A phenylalanine on a strand near the start of the target marks one edge of the site, which continues across two helices bearing a mixture of hydrophobic and charged side chains. The target is a type II toxin-antitoxin system RelE/ParE family toxin from an unclassified Rhizobium, and the sequence may represent one domain of it.

Target sequence: MKDGWTFSYSETALRGLASIYRYIAEQNPDAASRFIVDIDHKISALAHNKVRGAPRDWLHQGLRVFPYKERCIYFIAQHHQIRVIRVLHGRQNVTPDMFAPNAED

The starting design, a helical minibinder of 77 residues, has the sequence: RRRLSRRRRRLLERIARRLLPSLAGEAAIRRIIRRVFAALPDIDDDADDEETFYALIRVLMFLLDEFLEERDRRRAA

Predicted complex (target, then binder):
């Protein structure tokens, strides 16, 4: 049996992380850096433990979400891999077009 | 003397690969990581392992942000 899954960030997830980083860093650069490391670690743990999250199929088929602090991690899990699609603030409105198949790539 | 621990170095490399691979390619990421480590002399001489690690994370985030901005500029052209 294989040891846990791998994961990757989509470009939209990276843009979200960069935006969140910048927002936090305006007030506290050290806190911003810790957030990046903490959330990367959390997602790594999700992949390792094969956490399924809650389904969000109405936004995009196969989409799942896991809450982390005040953010929601949206991802797709397929065969030993998690692909993080977006990291959004928990209060953000979400629509299906935000999860269109990676249009940019 | 002041060096990033092996454990923190491996962690930094894993994070960097996830943050920059789709934007820069794996070979470029290794060069970026190497250049970030070469910039360690710009960090406080008395910075401990943890301070050094988070400073390098800040550098990685600057690189990501600049890369995304450059990509936006090329797509707008």
């Amino acid at each position: 049996m294989k040891d846990g899954w791998t994961f990757s960030y989509s470009e939209t997830a990276l843009r979200g992380l960069a935006s969140i980083y910048r927002y936090i860093a305006e007030q506290n650069p050290d806190a911003a850096s810790r957030f990046i490391v903490d959330i990367d670690h959390k997602i790594s743990a999700l992949a390792h433990n094969k956490v399924r999250g809650a389904p969000r199929d109405w936004l995009h088929q196969g989409l799942r979400v896991f809450p982390y602090k005040e953010r929601c991690i949206y991802f797709i899990a397929q065969h030993h891999q998690i692909r993080v699609i977006r990291v959004l603030h928990g209060r953000q409105n979400v629509t299906p077009d935000m999860f269109a198949p990676n249009a940019e790539d | 003397r002041r060096r990033l621990s092996r454990r923190r170095r491996r962690l930094l490399e894993r994070i960097a690969r996830r943050l920059l691979p789709s934007l820069a390619g794996e070979a470029a990421i290794r060069r970026i990581i190497r250049r970030v480590f070469a910039a360690l002399p710009d960090i406080d001489d008395d910075a401990d392992d943890e301070e050094t690690f988070y400073a390098l994370i800040r550098v990685l985030m600057f690189l990501l942000d600049e890369f995304l901005e450059e990509r936006d500029r090329r797509r707008a052209a």

All structures, and all judgments of whether an edit raises, lowers or preserves binding, come from computation and not from measurement. The binder meets the target through its first and third helices. Each design is made from, and compared with, the best one so far, called the reference. Edits always refer to the binder.

## Design 1: E50D

E50D shortens Glu50, in the binder's third helix, which forms a salt bridge with target Arg34. The predicted effect on binding is neutral. Asp50 keeps the charge but makes no steady contact with the target, suggesting that this bridge contributes little.

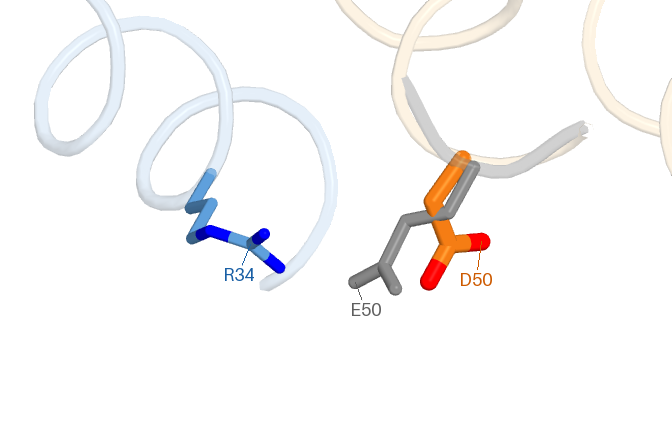
E50D is shown beside target Arg34, with the old side chain gray, the new one orange and target residues blue. Throughout, dashed lines are the polar contacts of just the one model drawn; only those that persist from model to model count as bonds in the text.

## Design 2: R58H

R58H replaces a third-helix arginine that only grazes target Tyr21, Asp30 and Ser33. Probably, the edit leaves the binder holding the target just as tightly. His58 forms a hydrogen bond to target Tyr21, which may do little more than replace one with water.

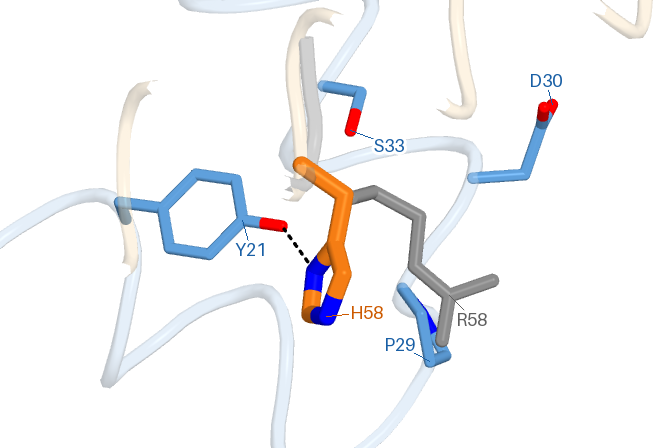
R58H is shown with target Tyr21, Pro29, Asp30 and Ser33.

## Design 3: R18Y

R18Y alters the first helix, where binder Arg18 lies against target Phe7 and Tyr9 and forms a salt bridge with Asp40. On the computed evidence, the edit is a loss for binding.

Tyr18 instead sits against target Glu11 and Leu14, hydrogen bonding to the former. Binder Leu11 and Arg14 pick up contacts, but binder Leu19, Glu50 and Ile57 lose theirs with target Tyr9, Arg34 and Val37, respectively. A rigid ring apparently cannot occupy the place of the flexible arginine, and the interface rearranges.

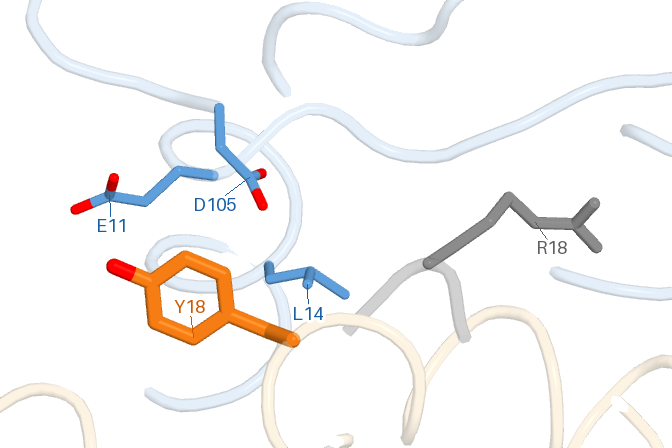
R18Y is shown with target Glu11, Leu14 and Asp105, the old binder laid onto the new pose.

## Design 4: D65A

D65A removes a third-helix carboxylate that pairs with target Arg22. What this does to predicted binding is leave it as is. Ala65 has no lasting contact, while binder Arg58 gains a salt bridge with target Asp30. The lost pair may be worth little, or the new one may offset it.

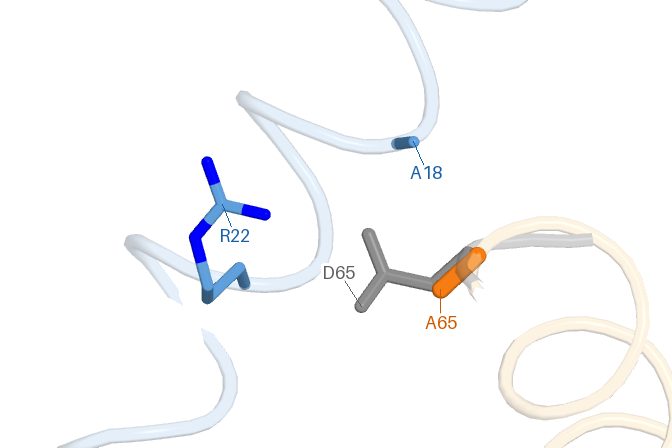
D65A is shown with target Ala18 and Arg22.

## Design 5: R58M

R58M returns to binder Arg58 and its glancing contacts with target Tyr21, Asp30 and Ser33. The computed effect on binding is neutral. Met58 only brushes Tyr21 and Ser33, and binder Tyr54 gains a backbone hydrogen bond with target Ser33. Position 58 seems too peripheral for its charge to matter much.

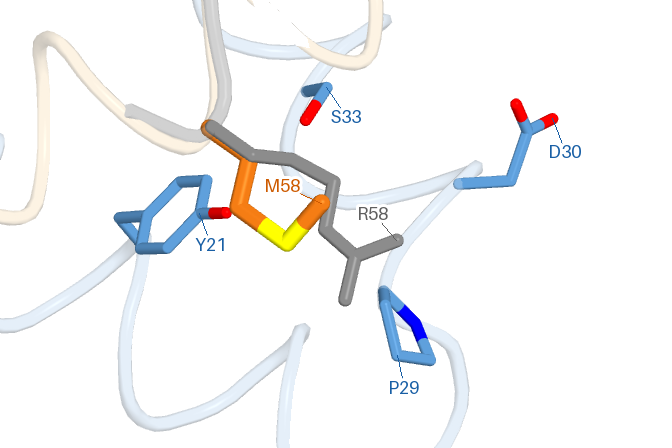
R58M is shown with target Tyr21, Pro29, Asp30 and Ser33.

## Design 6: R18M and R71K

R18M replaces the arginine that contacts target Phe7, Tyr9 and Asp40, and R71K replaces a third-helix arginine paired with target Glu11. Together they probably leave the binder attached just as tightly.

Met18 retains only the Phe7 contact, while Lys71 rests on Glu11 and keeps the salt bridge. Among smaller adjustments, target Leu14 exchanges binder Leu64 for Leu19. The bridge to Asp40 appears dispensable here, perhaps because methionine preserves the long, flexible shape of arginine.

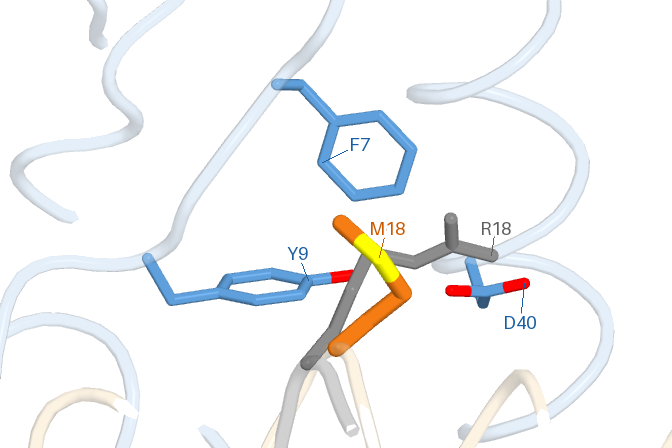
R18M is shown with target Phe7, Tyr9 and Asp40.

## Design 7: Y54M and R75N

Both edits fall in the third helix. Y54M removes a ring lying across target Ser33, Arg34 and Val37, and R75N removes an arginine that pairs with target Glu11 but sits near the like charge of target Arg15. By prediction, the pair is immaterial to binding.

Met54 still covers Ser33 and Arg34, with a backbone hydrogen bond to Ser33, while Asn75 has no steady partner. Methionine may supply enough of the ring's packing, and losing an attraction along with a repulsion at position 75 may roughly balance.

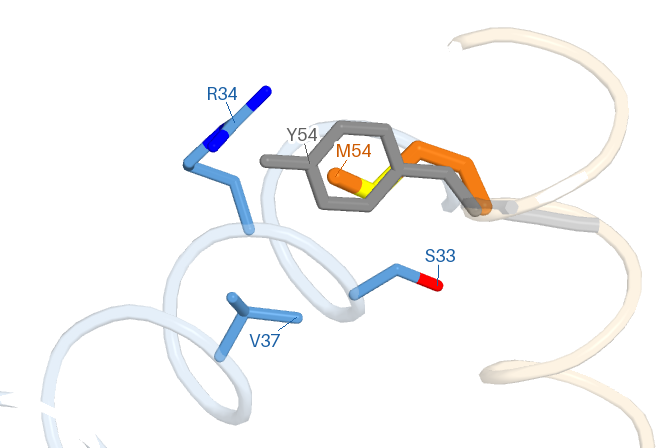
Y54M is shown with target Ser33, Arg34 and Val37.

## Design 8: L68I

L68I moves the side-chain branch closer to the backbone at a third-helix position that rests on target Arg15. What the edit does to predicted binding is strengthen it, and this design becomes the reference.

Ile68 also rests on Arg15, so its own contact does not explain the gain. Elsewhere, binder Leu19 now meets target Leu14, and Ser22 and Leu23, in the loop after the binder's first helix, meet target Glu11. The altered shape may let that loop settle closer to the target.

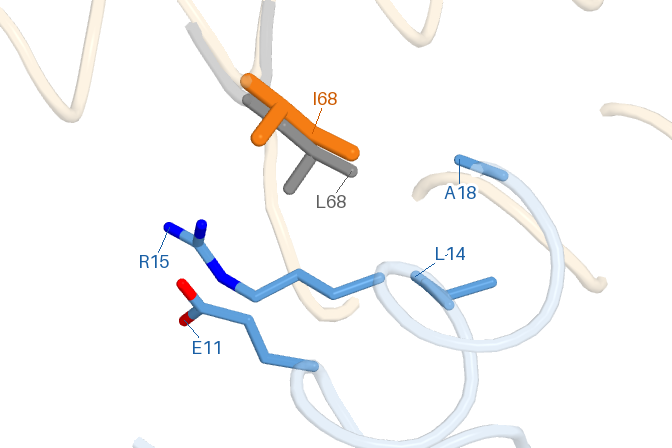
L68I is shown with target Glu11, Leu14, Arg15 and Ala18.

## Design 9: I15M and R18Y

I15M changes a first-helix isoleucine nestled against target Val37 and Asp40, while R18Y again removes the arginine that meets target Phe7, Tyr9 and Asp40. The predicted effect on binding is strongly detrimental. The binder cannot be placed with confidence, so new contacts cannot be assigned. Tyr18 is already unfavorable in design 3, and the share due to Met15 is unknown.

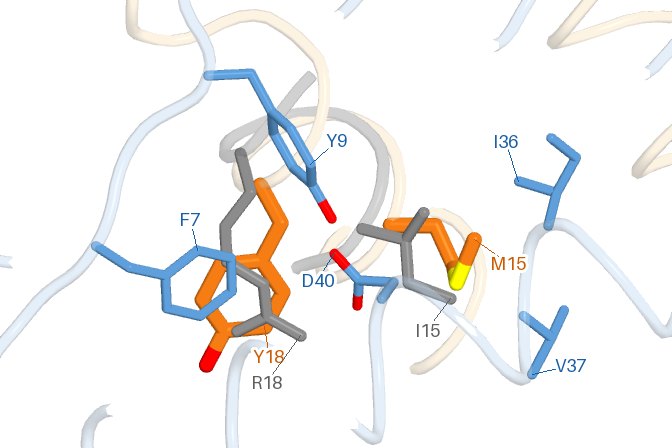
R18Y and I15M are shown with target Phe7, Tyr9, Ile36, Val37 and Asp40.

## Design 10: D65T

D65T replaces binder Asp65, which in the reference both leans on target Arg22 and pairs with its charge. In all likelihood, the modelled binder holds the target just as tightly. Thr65 makes only slight contact with Arg22, which, together with the alanine result, suggests that this salt bridge is optional.

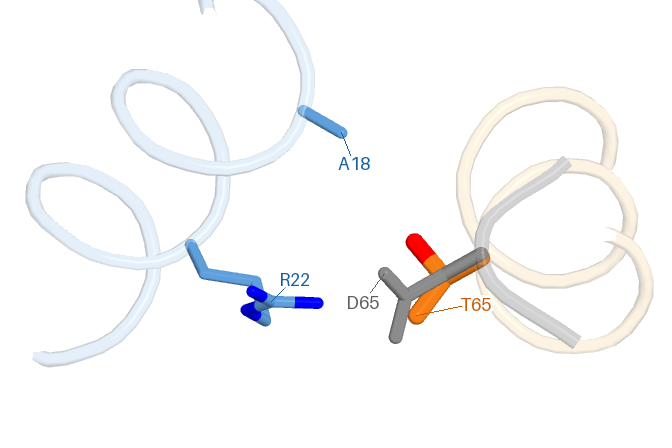
D65T is shown with target Ala18 and Arg22.

## Design 11: R18K and D65F

R18K changes the binder residue contacting target Phe7, Tyr9 and Asp40, and D65F changes the partner of target Arg22. As computed, the combination is neither a gain nor a loss for binding.

Lys18 lies against both target rings and hydrogen bonds to the Phe7 backbone, with no bridge to Asp40. Phe65 rests on Arg22. Target Arg15 loses its contact with binder Ile68 and has the like charge of binder Arg71 nearby. As with methionine, a long, unbranched chain seems sufficient at position 18.

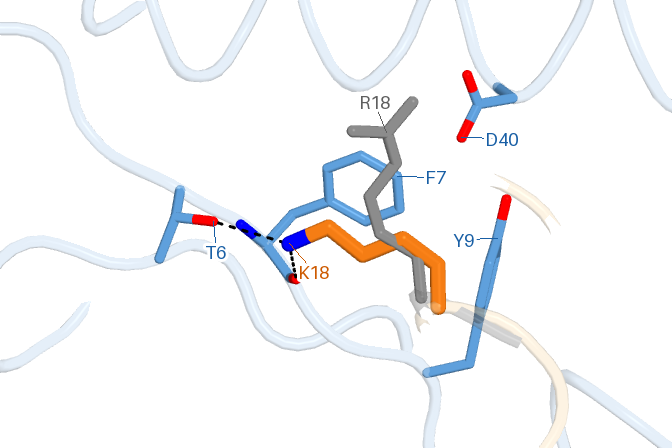
R18K is shown with target Thr6, Phe7, Tyr9 and Asp40.

## Design 12: I15R

I15R puts a long, charged side chain where binder Ile15 meets target Val37 and Asp40. What this does to predicted binding is weaken it greatly. No reliable pose emerges. Although Asp40 might seem to invite a positive partner, the position probably needs a compact hydrophobic group and cannot accommodate arginine.

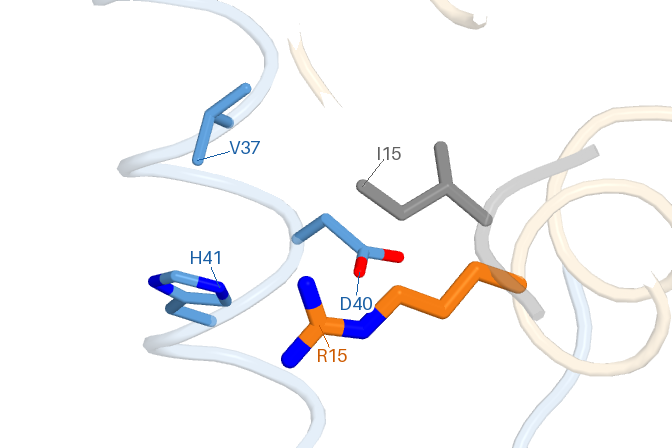
I15R is shown with target Val37, Asp40 and His41.

## Design 13: L23Y

L23Y enlarges a binder loop residue that touches target Glu11 and Leu14. The predicted effect on binding is neutral. Tyr23 only skims Glu11, and binder Ser22 loses its packing there, but binder Pro21 moves against target Leu14. The loop seems able to trade one nonpolar contact for another.

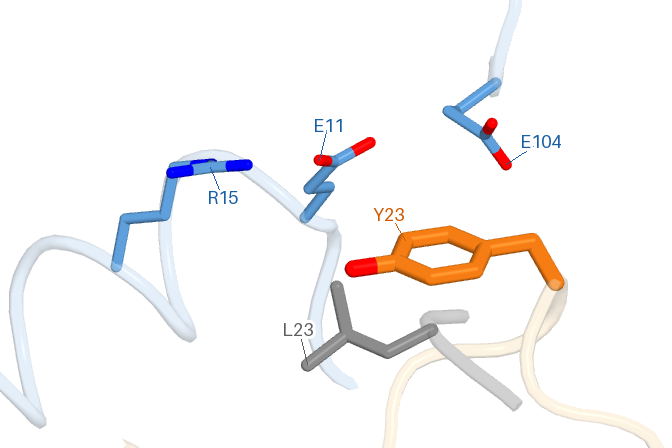
L23Y is shown with target Glu11, Arg15 and Glu104, the old binder laid onto the new pose.

## Design 14: E50K and R71F

E50K reverses the charge paired with target Arg34, and R71F removes the charge paired with target Glu11. Probably, these edits leave the binder holding the target less tightly.

Lys50 finds no steady contact, and Phe71 lies against Glu11. In the binder loop, Ser22 and Leu23 lose their packing on target Glu11 and Leu14, respectively, while Pro21 gains the Leu14 contact. Repulsion between Lys50 and Arg34 or the bulk of Phe71 could be responsible, but the two are not separated.

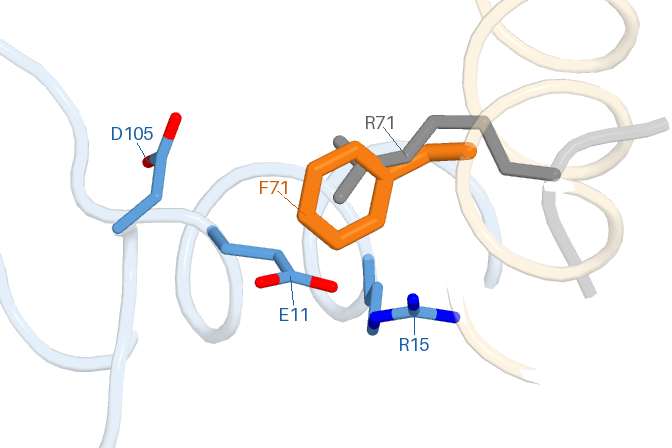
R71F is shown with target Glu11, Arg15 and Asp105.

## Design 15: R18V and L23D

R18V shortens the side chain that reaches target Phe7, Tyr9 and Asp40, and L23D places an acid where the binder loop touches target Glu11 and Leu14. By prediction, the pair is a large loss for binding.

The binder shifts, bringing Val18 against target Glu11, Leu14 and Arg15, with a backbone hydrogen bond to the last. Asp23 has no steady partner, and binder Ile15, Ser22 and Glu50 lose contacts. Valine may be too short for the original site, and aspartate may be repelled by Glu11.

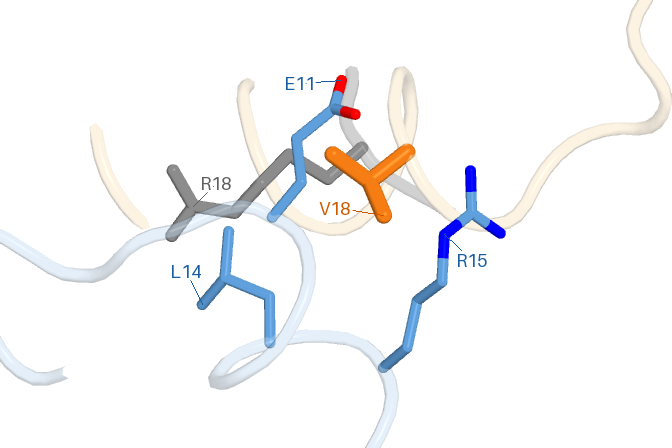
R18V is shown with target Glu11, Leu14 and Arg15, the old binder laid onto the new pose.

## Design 16: I68R and D72N

I68R and D72N alter two third-helix partners of target Arg15, the isoleucine that rests on it and the aspartate that pairs with it. What they do to predicted binding is weaken it severely.

The binder adopts a different pose, with Arg68 against target Phe7 and bridged to Asp40, and Asn72 without steady contact. Adding a positive charge beside Arg15 while removing a negative one plausibly disfavors the original arrangement.

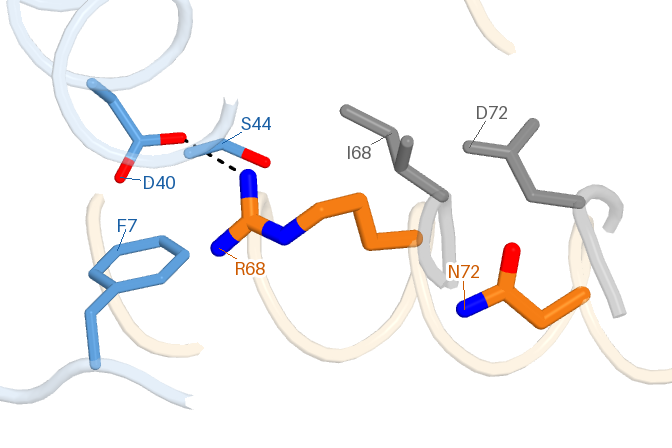
I68R and D72N are shown with target Phe7, Asp40 and Ser44, the old binder laid onto the new pose.

## Design 17: R18E and S22F

R18E reverses the charge that lies by target Phe7 and Tyr9 and pairs with Asp40. S22F replaces a loop serine that hydrogen bonds to the backbone of target Tyr9 and touches Glu11. The computed effect on binding is highly detrimental.

No dependable placement is found. Glu18 would face the like charge of Asp40, and Phe22 would lose the hydroxyl while crowding a close approach. Either could account for the result.

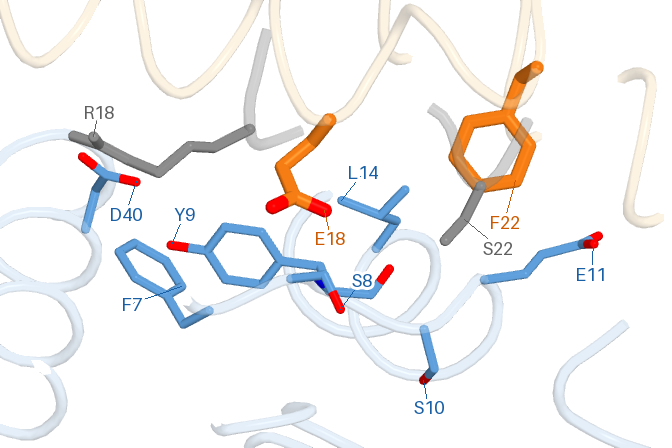
R18E and S22F are shown with target Phe7, Ser8, Tyr9, Ser10, Glu11, Leu14 and Asp40, the variant laid onto the earlier design's pose.

## Design 18: L19E and F53V

L19E adds charge where the first helix meets target Tyr9 and Leu14, and F53V shrinks a third-helix residue that covers target Val37. Probably, the edits leave the binder holding the target far less tightly. The pose is too uncertain to give contacts. Burying a carboxylate and removing a large ring could each undermine the hydrophobic interface.

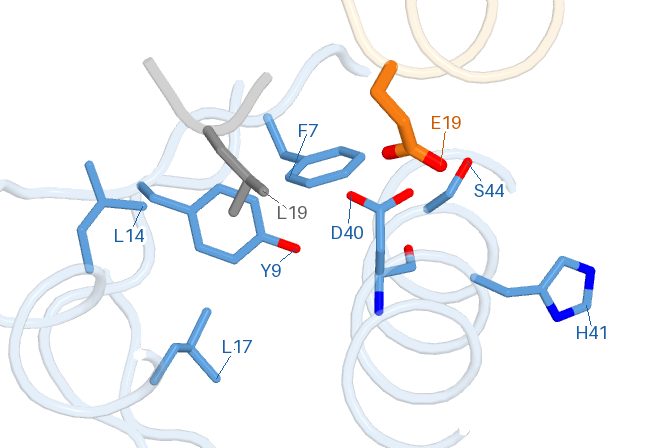
L19E is shown with target Phe7, Tyr9, Leu14, Leu17, Asp40, His41 and Ser44, the variant laid onto the earlier design's pose.

## Design 19: L64I and R71V

L64I changes a third-helix leucine that has no steady target contact in the reference, and R71V removes the arginine paired with target Glu11. On the computed evidence, the pair is a gain for binding, and this design becomes the reference.

Ile64 packs against target Leu14, while Val71 only grazes target Arg15. The added hydrophobic contact may help, as may the removal of positive charge near Arg15, but neither edit is tested alone.

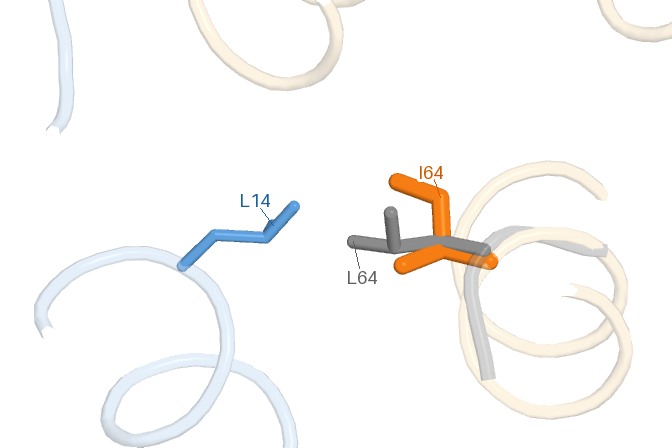
L64I is shown with target Leu14.

## The final design

Design 19 is the best overall. It carries L64I, L68I and R71V and is predicted to bind far better than the start, with a confidently modelled interface.

Final sequence: RRRLSRRRRRLLERIARRLLPSLAGEAAIRRIIRRVFAALPDIDDDADDEETFYALIRVLMFLIDEFIEEVDRRRAA

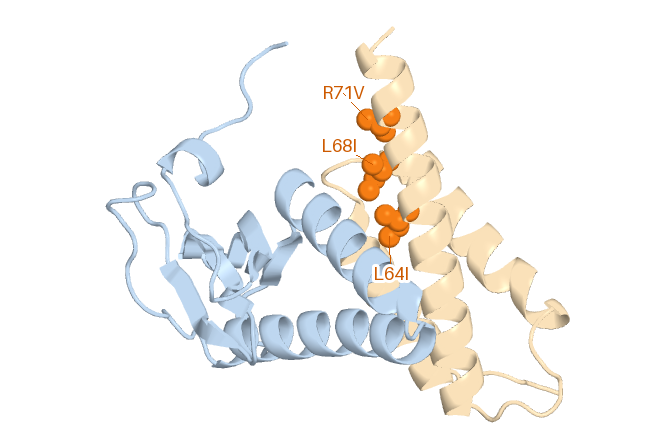
The whole final complex is shown with the target pale blue, the binder pale orange and the side chains that differ from the start as orange spheres.

## What the target wants

The predictions favor a largely hydrophobic center. Binder Phe53, Tyr54, Ile57 and Met61 cover the target surface formed by Ala18, Tyr21, Ser33, Ile36 and Val37, although positions 57 and 61 are untested. Binder Leu19, Leu23 and Ile64 gather around target Leu14, and isoleucine is preferred to leucine at binder position 68, against target Arg15.

In the first helix, the predictions favor keeping isoleucine at position 15 and a long, flexible side chain at position 18, beside target Phe7. Arginine serves there, and lysine and methionine are tolerated in the combinations tried. The small binder Ser22, hydrogen bonded to the target backbone, and Asp72, paired with target Arg15, appear worth retaining, though neither is changed alone.

Individual salt bridges from binder positions 50, 65, 71 and 75 seem expendable, and position 58 is permissive. The clearest things to avoid are arginine at position 15 and tyrosine at position 18. On the weaker evidence of paired edits, the predictions also disfavor valine at 18, acids at 18, 19 or 23, a bulky ring at 22 or 71, a small side chain at 53, and positive charge at 50 or 68, facing the target's arginines.